Fitting a nanobody to an ETC complex I subunit-like protein

How does a binder cover a greasy patch on a helix when charged side chains line its edge? That is the problem posed by this site on an ETC complex I subunit-like protein from Hyphomicrobiales, where the nearby N-terminal segment also offers backbone hydrogen bonds. Every structure and outcome here is computed rather than measured, so all statements about binding are predictions.

The target sequence: MHAELNKPARLQYWSANREASERDAIDFETLDDAVAFAMTQKPGNKDIAWVRTESGETLTPEKLAALWEITRMRQ

The starting nanobody: EVQLVESGGGLVQPGGSLRLSCAASGGTFSTYVRGWFRQAPGKEREFVAAIFIVFVVTAYADSVKGRFTISADNSKNTAYLQMNSLKPEDTAVYYCAKRDRNQPKDWGQGTLVTVSS

Computed backbone of the complex, before any changes:
């Protein structure tokens, strides 16, 4: 999977109700920002379901963690 | 102790191609992320590309996107950087790096790439 870190992304999360819905979404100007948001949430804030990339790929929490490690590599 | 050895650098004309290799020795499956960086004389080291080994997840610097491709062969503990459509501004020492979970980055020794007529 080839990540476009500077392209828009939509992050889905869910509340204590167990499933994400379209009403539980945050749009980010960049995938990089969406990944950082997902990976820096404190316990109990938001449960991340997936991130949708501009290209239409759906990133699971496991792939988000991989992308986070890549962004940390860049530093 | 894991060591990284780069190879494949050299002199090439603009528009040409090179393939860099980064072999890891002294361990197996210890690397989660492999990356390539480069440093031109008088400039700071800059990120070029990275790959997450467990899943094929890649990222590139904007300046090389579409021209460079990072890949890995886990059976050989080797990461590759295919560089196409090379430009004089790609001239630099290219460094391989790896980052294991909860570890600092380890660096290779570098391989020189010169793009010149």
């Amino acid at each position: 999977m080839h990540a476009e870190l500077n392209k828009p992304a939509r992050l889905q999360y869910w509340s204590a109700n167990r499933e994400a819905s379209e009403r539980d979404a945050i749009d980010f100007e960049t995938l990089d920002d969406a990944v950082a948001f997902a990976m820096t949430q404190k316990p109990g804030n938001k449960d991340i379901a997936w991130v949708r990339t501009e290209s239409g790929e759906t990133l699971t929490p496991e792939k988000l963690a991989a992308l986070w490690e890549i962004t940390r590599m860049r530093q | 102790e894991v060591q990284l050895v780069e190879s494949g650098g050299g002199l090439v004309q603009p528009g040409g191609s090179l393939r860099l290799s980064c072999a890891a020795s002294g361990g197996t499956f210890s690397t989660y992320v492999r990356g390539w960086f480069r440093q031109a004389p008088g400039k700071e080291r800059e990120f070029v590309a990275a790959i997450f080994i467990v899943f094929v997840v890649t990222a590139y610097a904007d300046s090389v996107k579409g021209r460079f491709t990072i890949s890995a062969d886990n059976s050989k503990n080797t990461a590759y950087l295919q560089m196409n459509s090379l430009k004089p501004e790609d001239t630099a020492v290219y460094y391989c790096a790896k980052r294991d979970r909860n570890q600092p980055k380890d660096w290779g020794q570098g391989t020189l790439v010169t793009v010149s007529s």

Residues are numbered sequentially along each chain, not by an antibody scheme. Initially, the binder's Val33, Phe37, Phe52 and Val57 gather around the target's Ile70 and Met73, while its CDR2 loop pairs with the target's N-terminus. Each mutant alters the binder and is compared with the incumbent, the best design so far.

The first mutant is A59F+R99F. Ala59 in CDR2 touches the target's Leu5, and Arg99 in CDR3 lies against its Met73 and like-charged Arg72. With both mutations, the nanobody is predicted to bind less readily. No reliable pose emerges, so crowding by either new ring is only a guess.

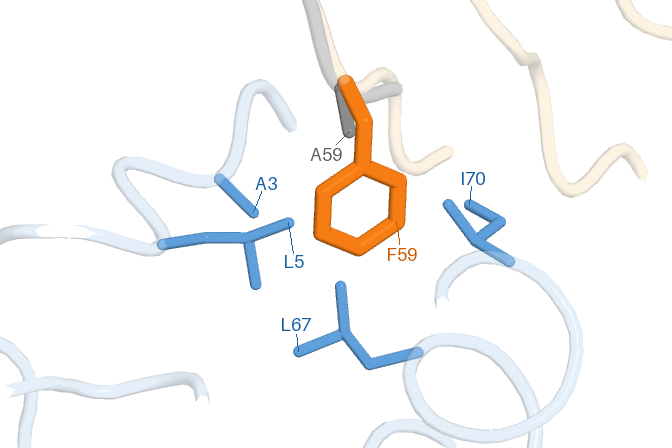
A59F is overlaid on the incumbent's pose, with the old side chain gray, the new one orange and the target's Ala3, Leu5, Leu67 and Ile70 blue. Throughout, dashed lines are the polar contacts of just the one model drawn; a bond that most other predictions lack is treated as absent in the text.

G35K+T58I changes Gly35 in CDR1, which grazes the target's Met73, and Thr58 in CDR2, which hydrogen-bonds to its His2 and the backbone of Met1 and Ala3. Set against the incumbent, this mutant is a weaker predicted binder. Its placement is uncertain, though lysine may need more room than glycine leaves.

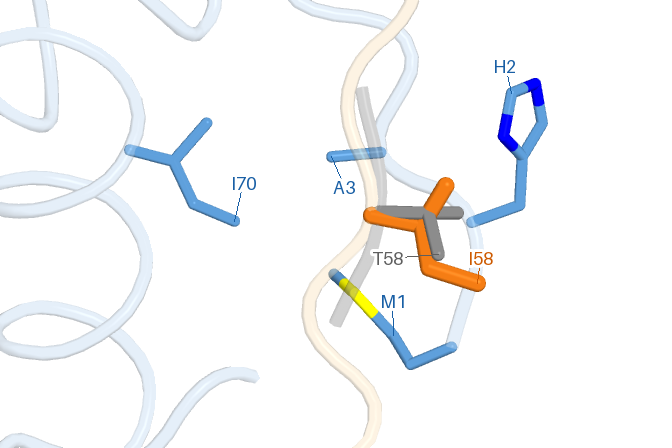
T58I is overlaid on the incumbent's pose beside the target's Met1, His2 and Ala3.

F52L+A59I+R99D revisits Ala59 and Arg99 and also replaces Phe52, a CDR2 ring covering the target's Ala66, Glu69 and Ile70. Per the model, the trio probably lowers affinity. Aspartate could in principle attract the target's Arg72, but without a dependable pose, contacts cannot explain the result.

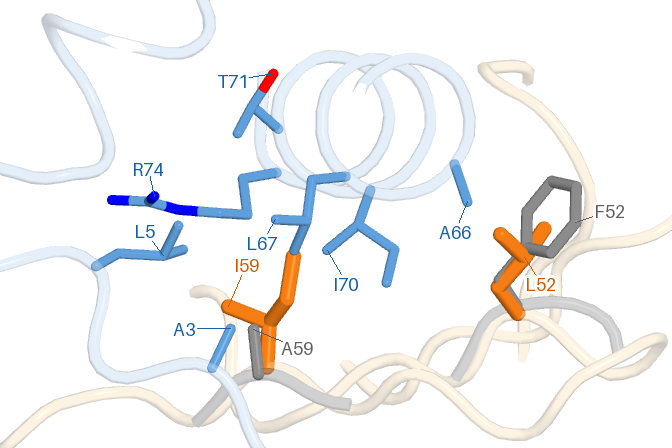
F52L+A59I is overlaid on the incumbent's pose near the target's Leu5, Ala66 and Ile70.

In CDR2, Phe55 rests on the target's Glu62, while Thr58 holds the N-terminal segment. Introduce F55D+T58A and what you get is essentially no shift in computed binding, so the incumbent stays. Asp55 only brushes the helix, and Ala58 loses the bond to the target's His2 but keeps both backbone bonds. That pairing apparently does not require threonine.

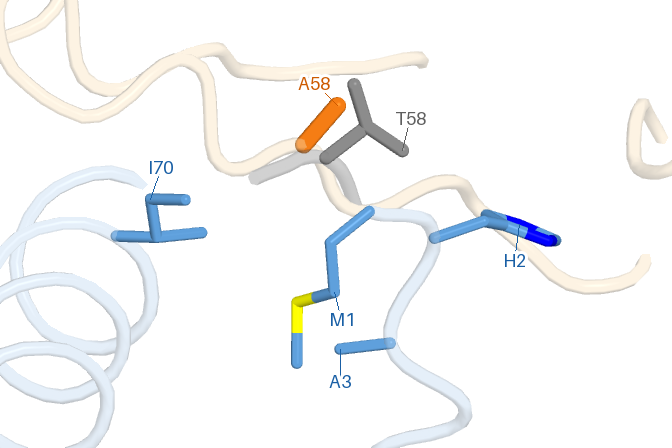
T58A is shown with the target's Met1, His2 and Ala3.

V33Y replaces a CDR1 valine nestled against the target's Glu69, Ile70 and Met73. Against the target, this mutant is predicted to perform worse than the incumbent. The model finds no convincing pose, perhaps because tyrosine is too large for this central spot.

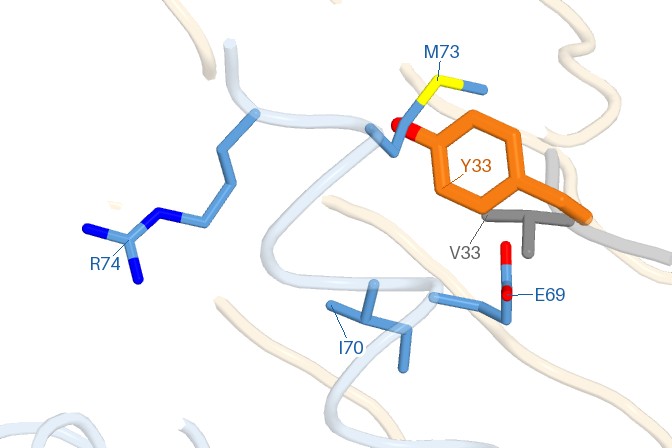
V33Y is overlaid on the incumbent's pose against the target's Glu69, Ile70 and Met73.

V57I adds one carbon to a CDR2 residue touching the target's Met1, Ala66, Leu67 and Ile70. The nanobody is now predicted to bind more readily, and this mutant becomes the incumbent. Ile57 trades the target's Ala66 for Lys63, while the binder's Phe55 picks up Ala66 and its Arg101 reaches the target's Glu69. The longer hydrocarbon plausibly fills the space between helix and N-terminus better.

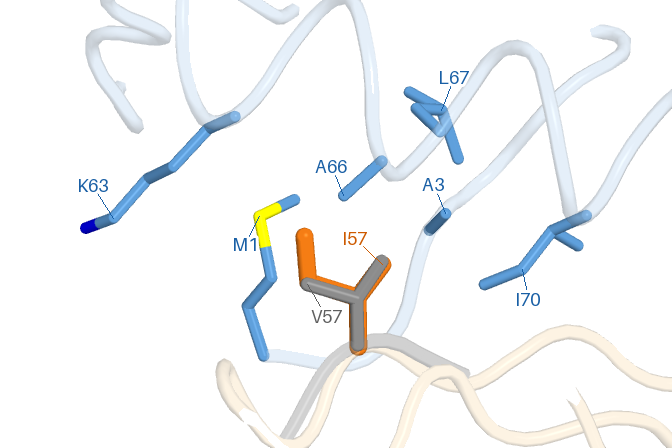
V57I is shown among the target's Met1, Lys63, Ala66, Leu67 and Ile70.

V33T+R101V alters the central valine and Arg101 in CDR3, which forms a salt bridge with the target's Glu69. Set against the incumbent, this mutant is a far weaker predicted binder. There is no trustworthy pose. Valine cannot keep the salt bridge, but either mutation could be responsible.

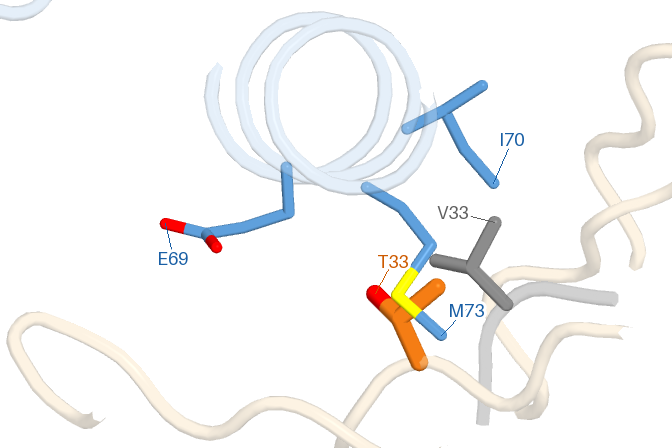
V33T, from the double mutant, is shown with the target's Glu69, Ile70 and Met73.

V33T alone swaps a methyl for a hydroxyl beside the target's Glu69, Ile70 and Met73. Per the model, it probably lowers affinity sharply, again leaving no settled pose. Threonine is thus enough for a large loss in this background, possibly because its hydroxyl is buried without a good partner.

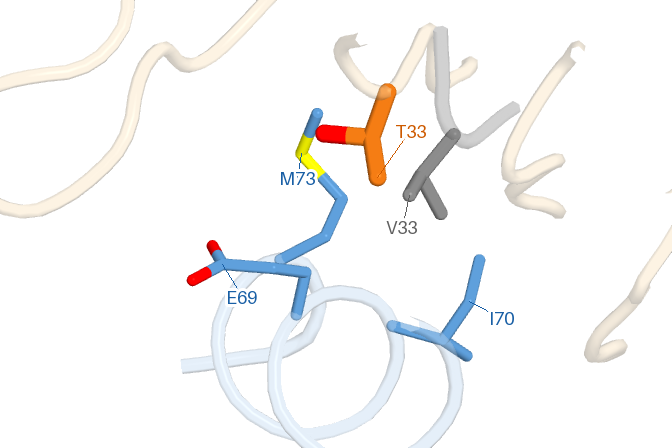
V33T is shown beside the target's Glu69, Ile70 and Met73.

T58Y+R99K+D100E spans two loops. Thr58 bonds to the target's first three residues, Arg99 touches its Arg72 and Met73 and now salt-bridges to Glu69, and the binder's Asp100 has no steady partner. Introduce all three and the result is improved predicted binding and a new incumbent. Tyr58 keeps the backbone pairing and lies against the target's Met1 and His2. Lys99 lacks the salt bridge, and Glu100 remains unengaged. The added aromatic packing may help, but no mutation is isolated.

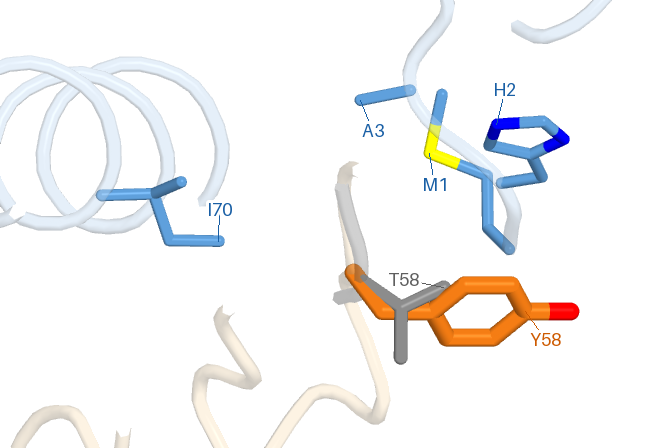
T58Y is shown with the target's Met1, His2 and Ala3.

V56Y+R101P changes Val56 in CDR2, backbone-bonded to the target's Met1, and Arg101, which leans on its Glu69. Against the target, this mutant performs better in the model than the incumbent, and both mutations are kept. Tyr56 and Pro101 make the same contacts as their predecessors, leaving the gain unexplained, although proline might stiffen CDR3 usefully.

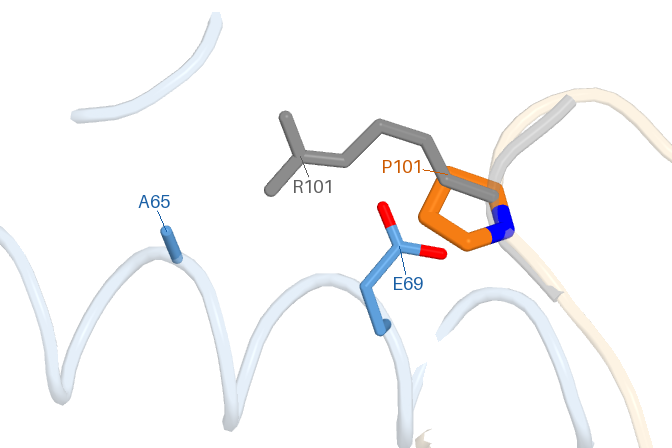
R101P is shown near the target's Ala65 and Glu69.

V33T+F52A alters two residues that share the target's Glu69 and Ile70. With this pair, the nanobody is expected to bind about as before, and the incumbent stays. Thr33 hydrogen-bonds to the target's Glu69, and Ala52 still touches its Ala66 and Ile70. The binder's Ala50 takes over from Ile57 against Ile70, and Glu100 gains a salt bridge to the target's Arg72. Removing the ring may let threonine's hydroxyl find a partner, though the background has also changed since V33T was tried alone.

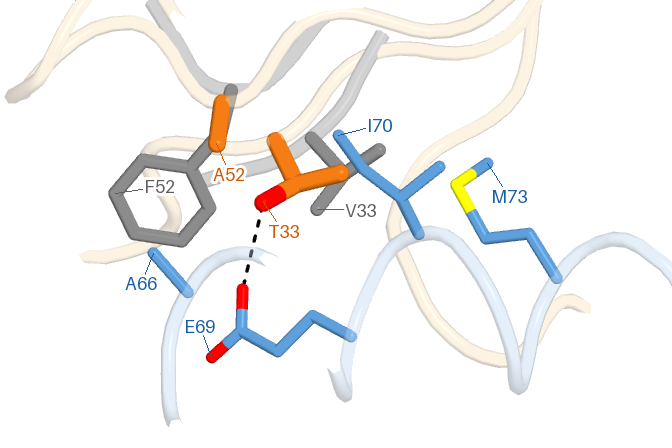
V33T+F52A is shown against the target's Ala66, Glu69, Ile70 and Met73.

F52Y+Y58L changes the ring covering the target's Ala66, Glu69 and Ile70 and the ring on its Met1 and His2. Set against the incumbent, this mutant is a weaker binder in the model. Tyr52 keeps its partners. Leu58 retains the backbone bonds but stops packing against the target's Met1, and neighboring binder residues lose touch with its Lys63, Leu5 and His2. A looser hold on the N-terminal segment is a likely cause.

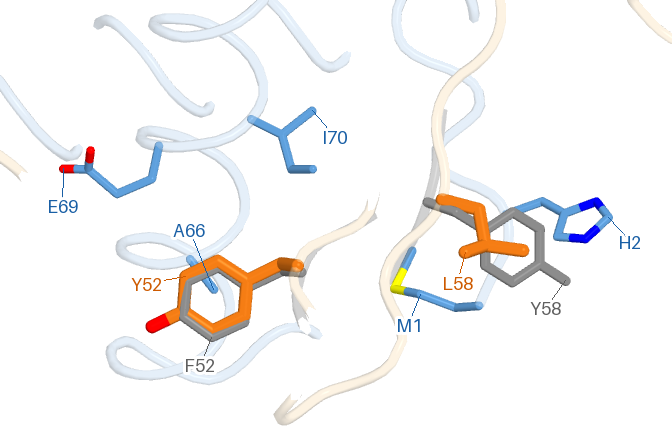
F52Y+Y58L is shown with the target's Met1, His2, Ala66, Glu69 and Ile70.

V33Y+P101K replaces two residues touching the target's Glu69, with the valine also meeting Ile70 and Met73. Per the model, the pair probably lowers affinity greatly. No clear pose results, but the loss is consistent with the crowding suspected for V33Y alone.

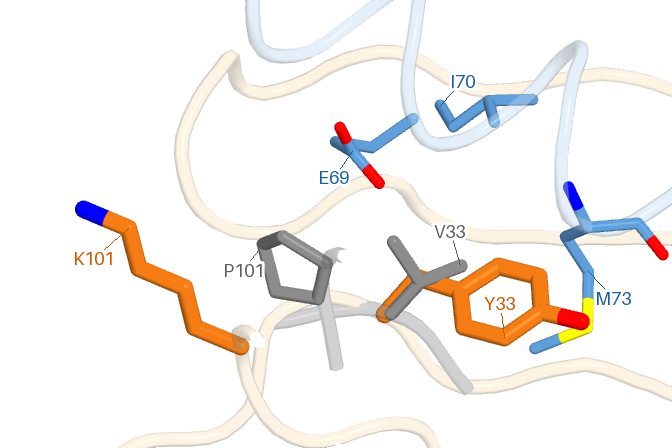
V33Y+P101K is overlaid on the incumbent's pose by the target's Glu69, Ile70 and Met73.

The binder's Val33 and Phe52 press on the target's Ile70, which Ala50 in CDR2 only skims. Introduce V33F+A50Q+F52R and what you get is a steep decline in predicted binding. The pose is unresolved, but this much added bulk and polarity probably suits a snug hydrophobic patch poorly.

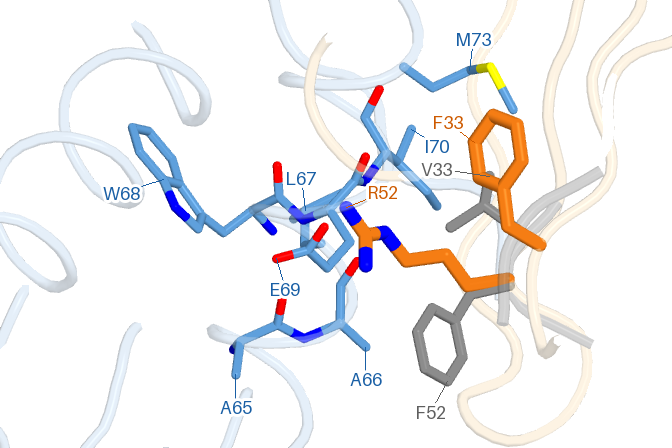
V33F+F52R is overlaid on the incumbent's pose along the target's Ala66, Glu69, Ile70 and Met73.

F52Y+F55P changes two rings along the target's helix, Phe52 over Ala66, Glu69 and Ile70, and Phe55 over Glu62, Lys63 and Ala66. This mutant is predicted to perform on par with the incumbent, which is retained. Both new residues keep those contacts, so position 55 seems not to need an aromatic ring. The result also points toward Y58L as the earlier liability, without proving it.

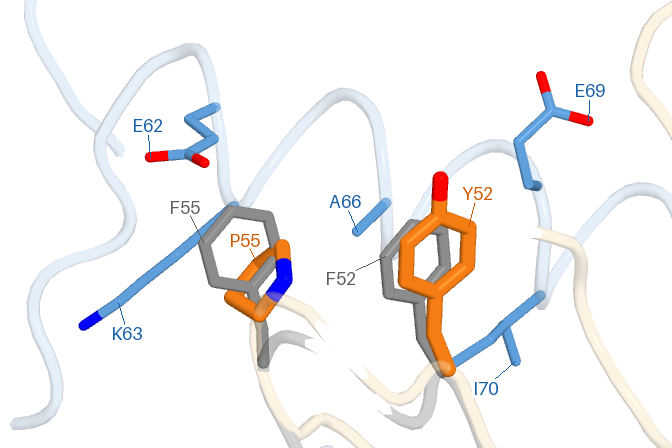
F52Y+F55P is shown along the target's Glu62, Lys63, Ala66, Glu69 and Ile70.

G35V+Y56F alters the glycine grazing the target's Met73 and the tyrosine backbone-bonded to its Met1. The nanobody is now predicted to bind far less readily, and no credible pose is found. Phenylalanine can make the same backbone bond, so crowding at position 35 is the likelier cause, as suspected for lysine there.

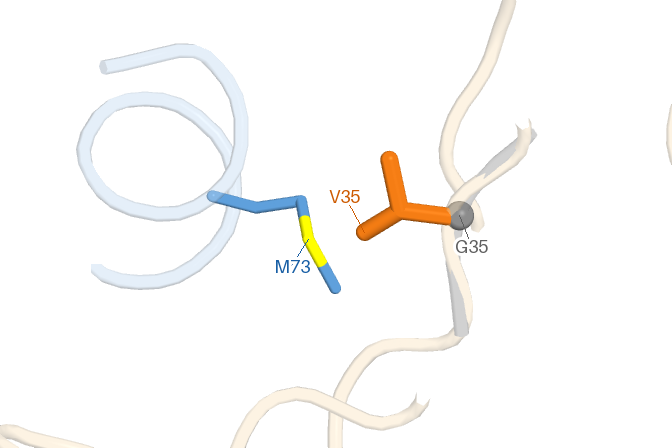
G35V is overlaid on the incumbent's pose next to the target's Met73.

I51V+A97T changes Ile51 in CDR2, in faint contact with the target's Ile70, and Ala97 in CDR3, which sits against its Met73. Set against the incumbent, this mutant is a much weaker predicted binder. Both contacts survive, but others shift. The binder's Ile57 exchanges the target's Lys63 for Ala66 and Leu67, while Tyr58 and Ala59 lose packing against the target's Met1 and Leu5. Threonine may nudge the binder aside, though these contacts hardly explain so large a loss.

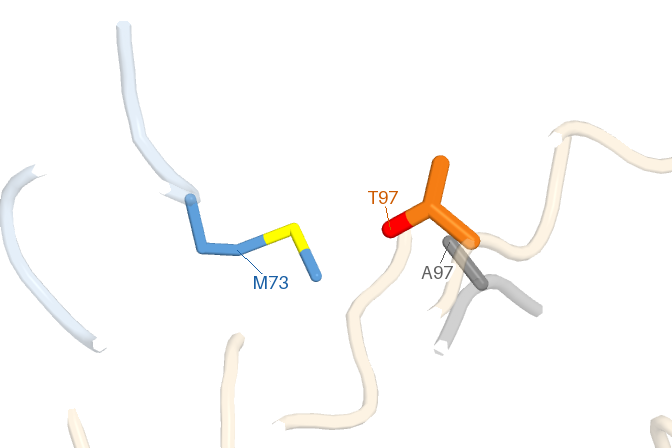
A97T is shown with the target's Met73.

The best design carries V56Y+V57I+T58Y+R99K+D100E+R101P. It is predicted to bind far better than the starting nanobody, with moderate confidence in the modeled interface.

Its sequence: EVQLVESGGGLVQPGGSLRLSCAASGGTFSTYVRGWFRQAPGKEREFVAAIFIVFYIYAYADSVKGRFTISADNSKNTAYLQMNSLKPEDTAVYYCAKKEPNQPKDWGQGTLVTVSS

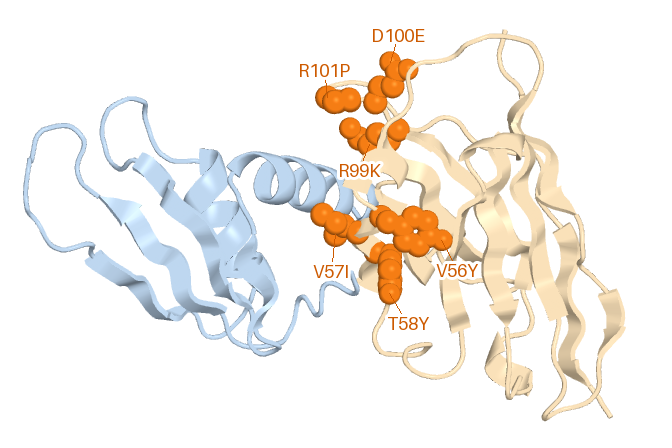
The final complex shows the target in pale blue and the binder in pale orange, with side chains that differ from the start as orange spheres.

The predictions favor a close hydrophobic fit around the target's Ile70 and Met73, supplied by the binder's Val33, Phe37, Phe52 and Ile57. Of the retained mutations, only V57I is tested alone. They also favor backbone pairing from binder positions 56 and 58 to the target's N-terminus, with tyrosine at both in the best design and Tyr58 adding packing. In CDR3, Lys99 and Pro101 belong to favored combinations despite forming no salt bridge to the target's Glu69, and Lys105 hydrogen-bonds to the target's C-terminal backbone. Position 55 appears tolerant.

The predictions argue against large rings at binder position 33, and against threonine there unless its surroundings change too. Every mutant that enlarges the binder's Gly35, Ala50, Ala59 or Ala97 also fares worse. Each of those carries other mutations, but the cautious choice is to keep these four positions small.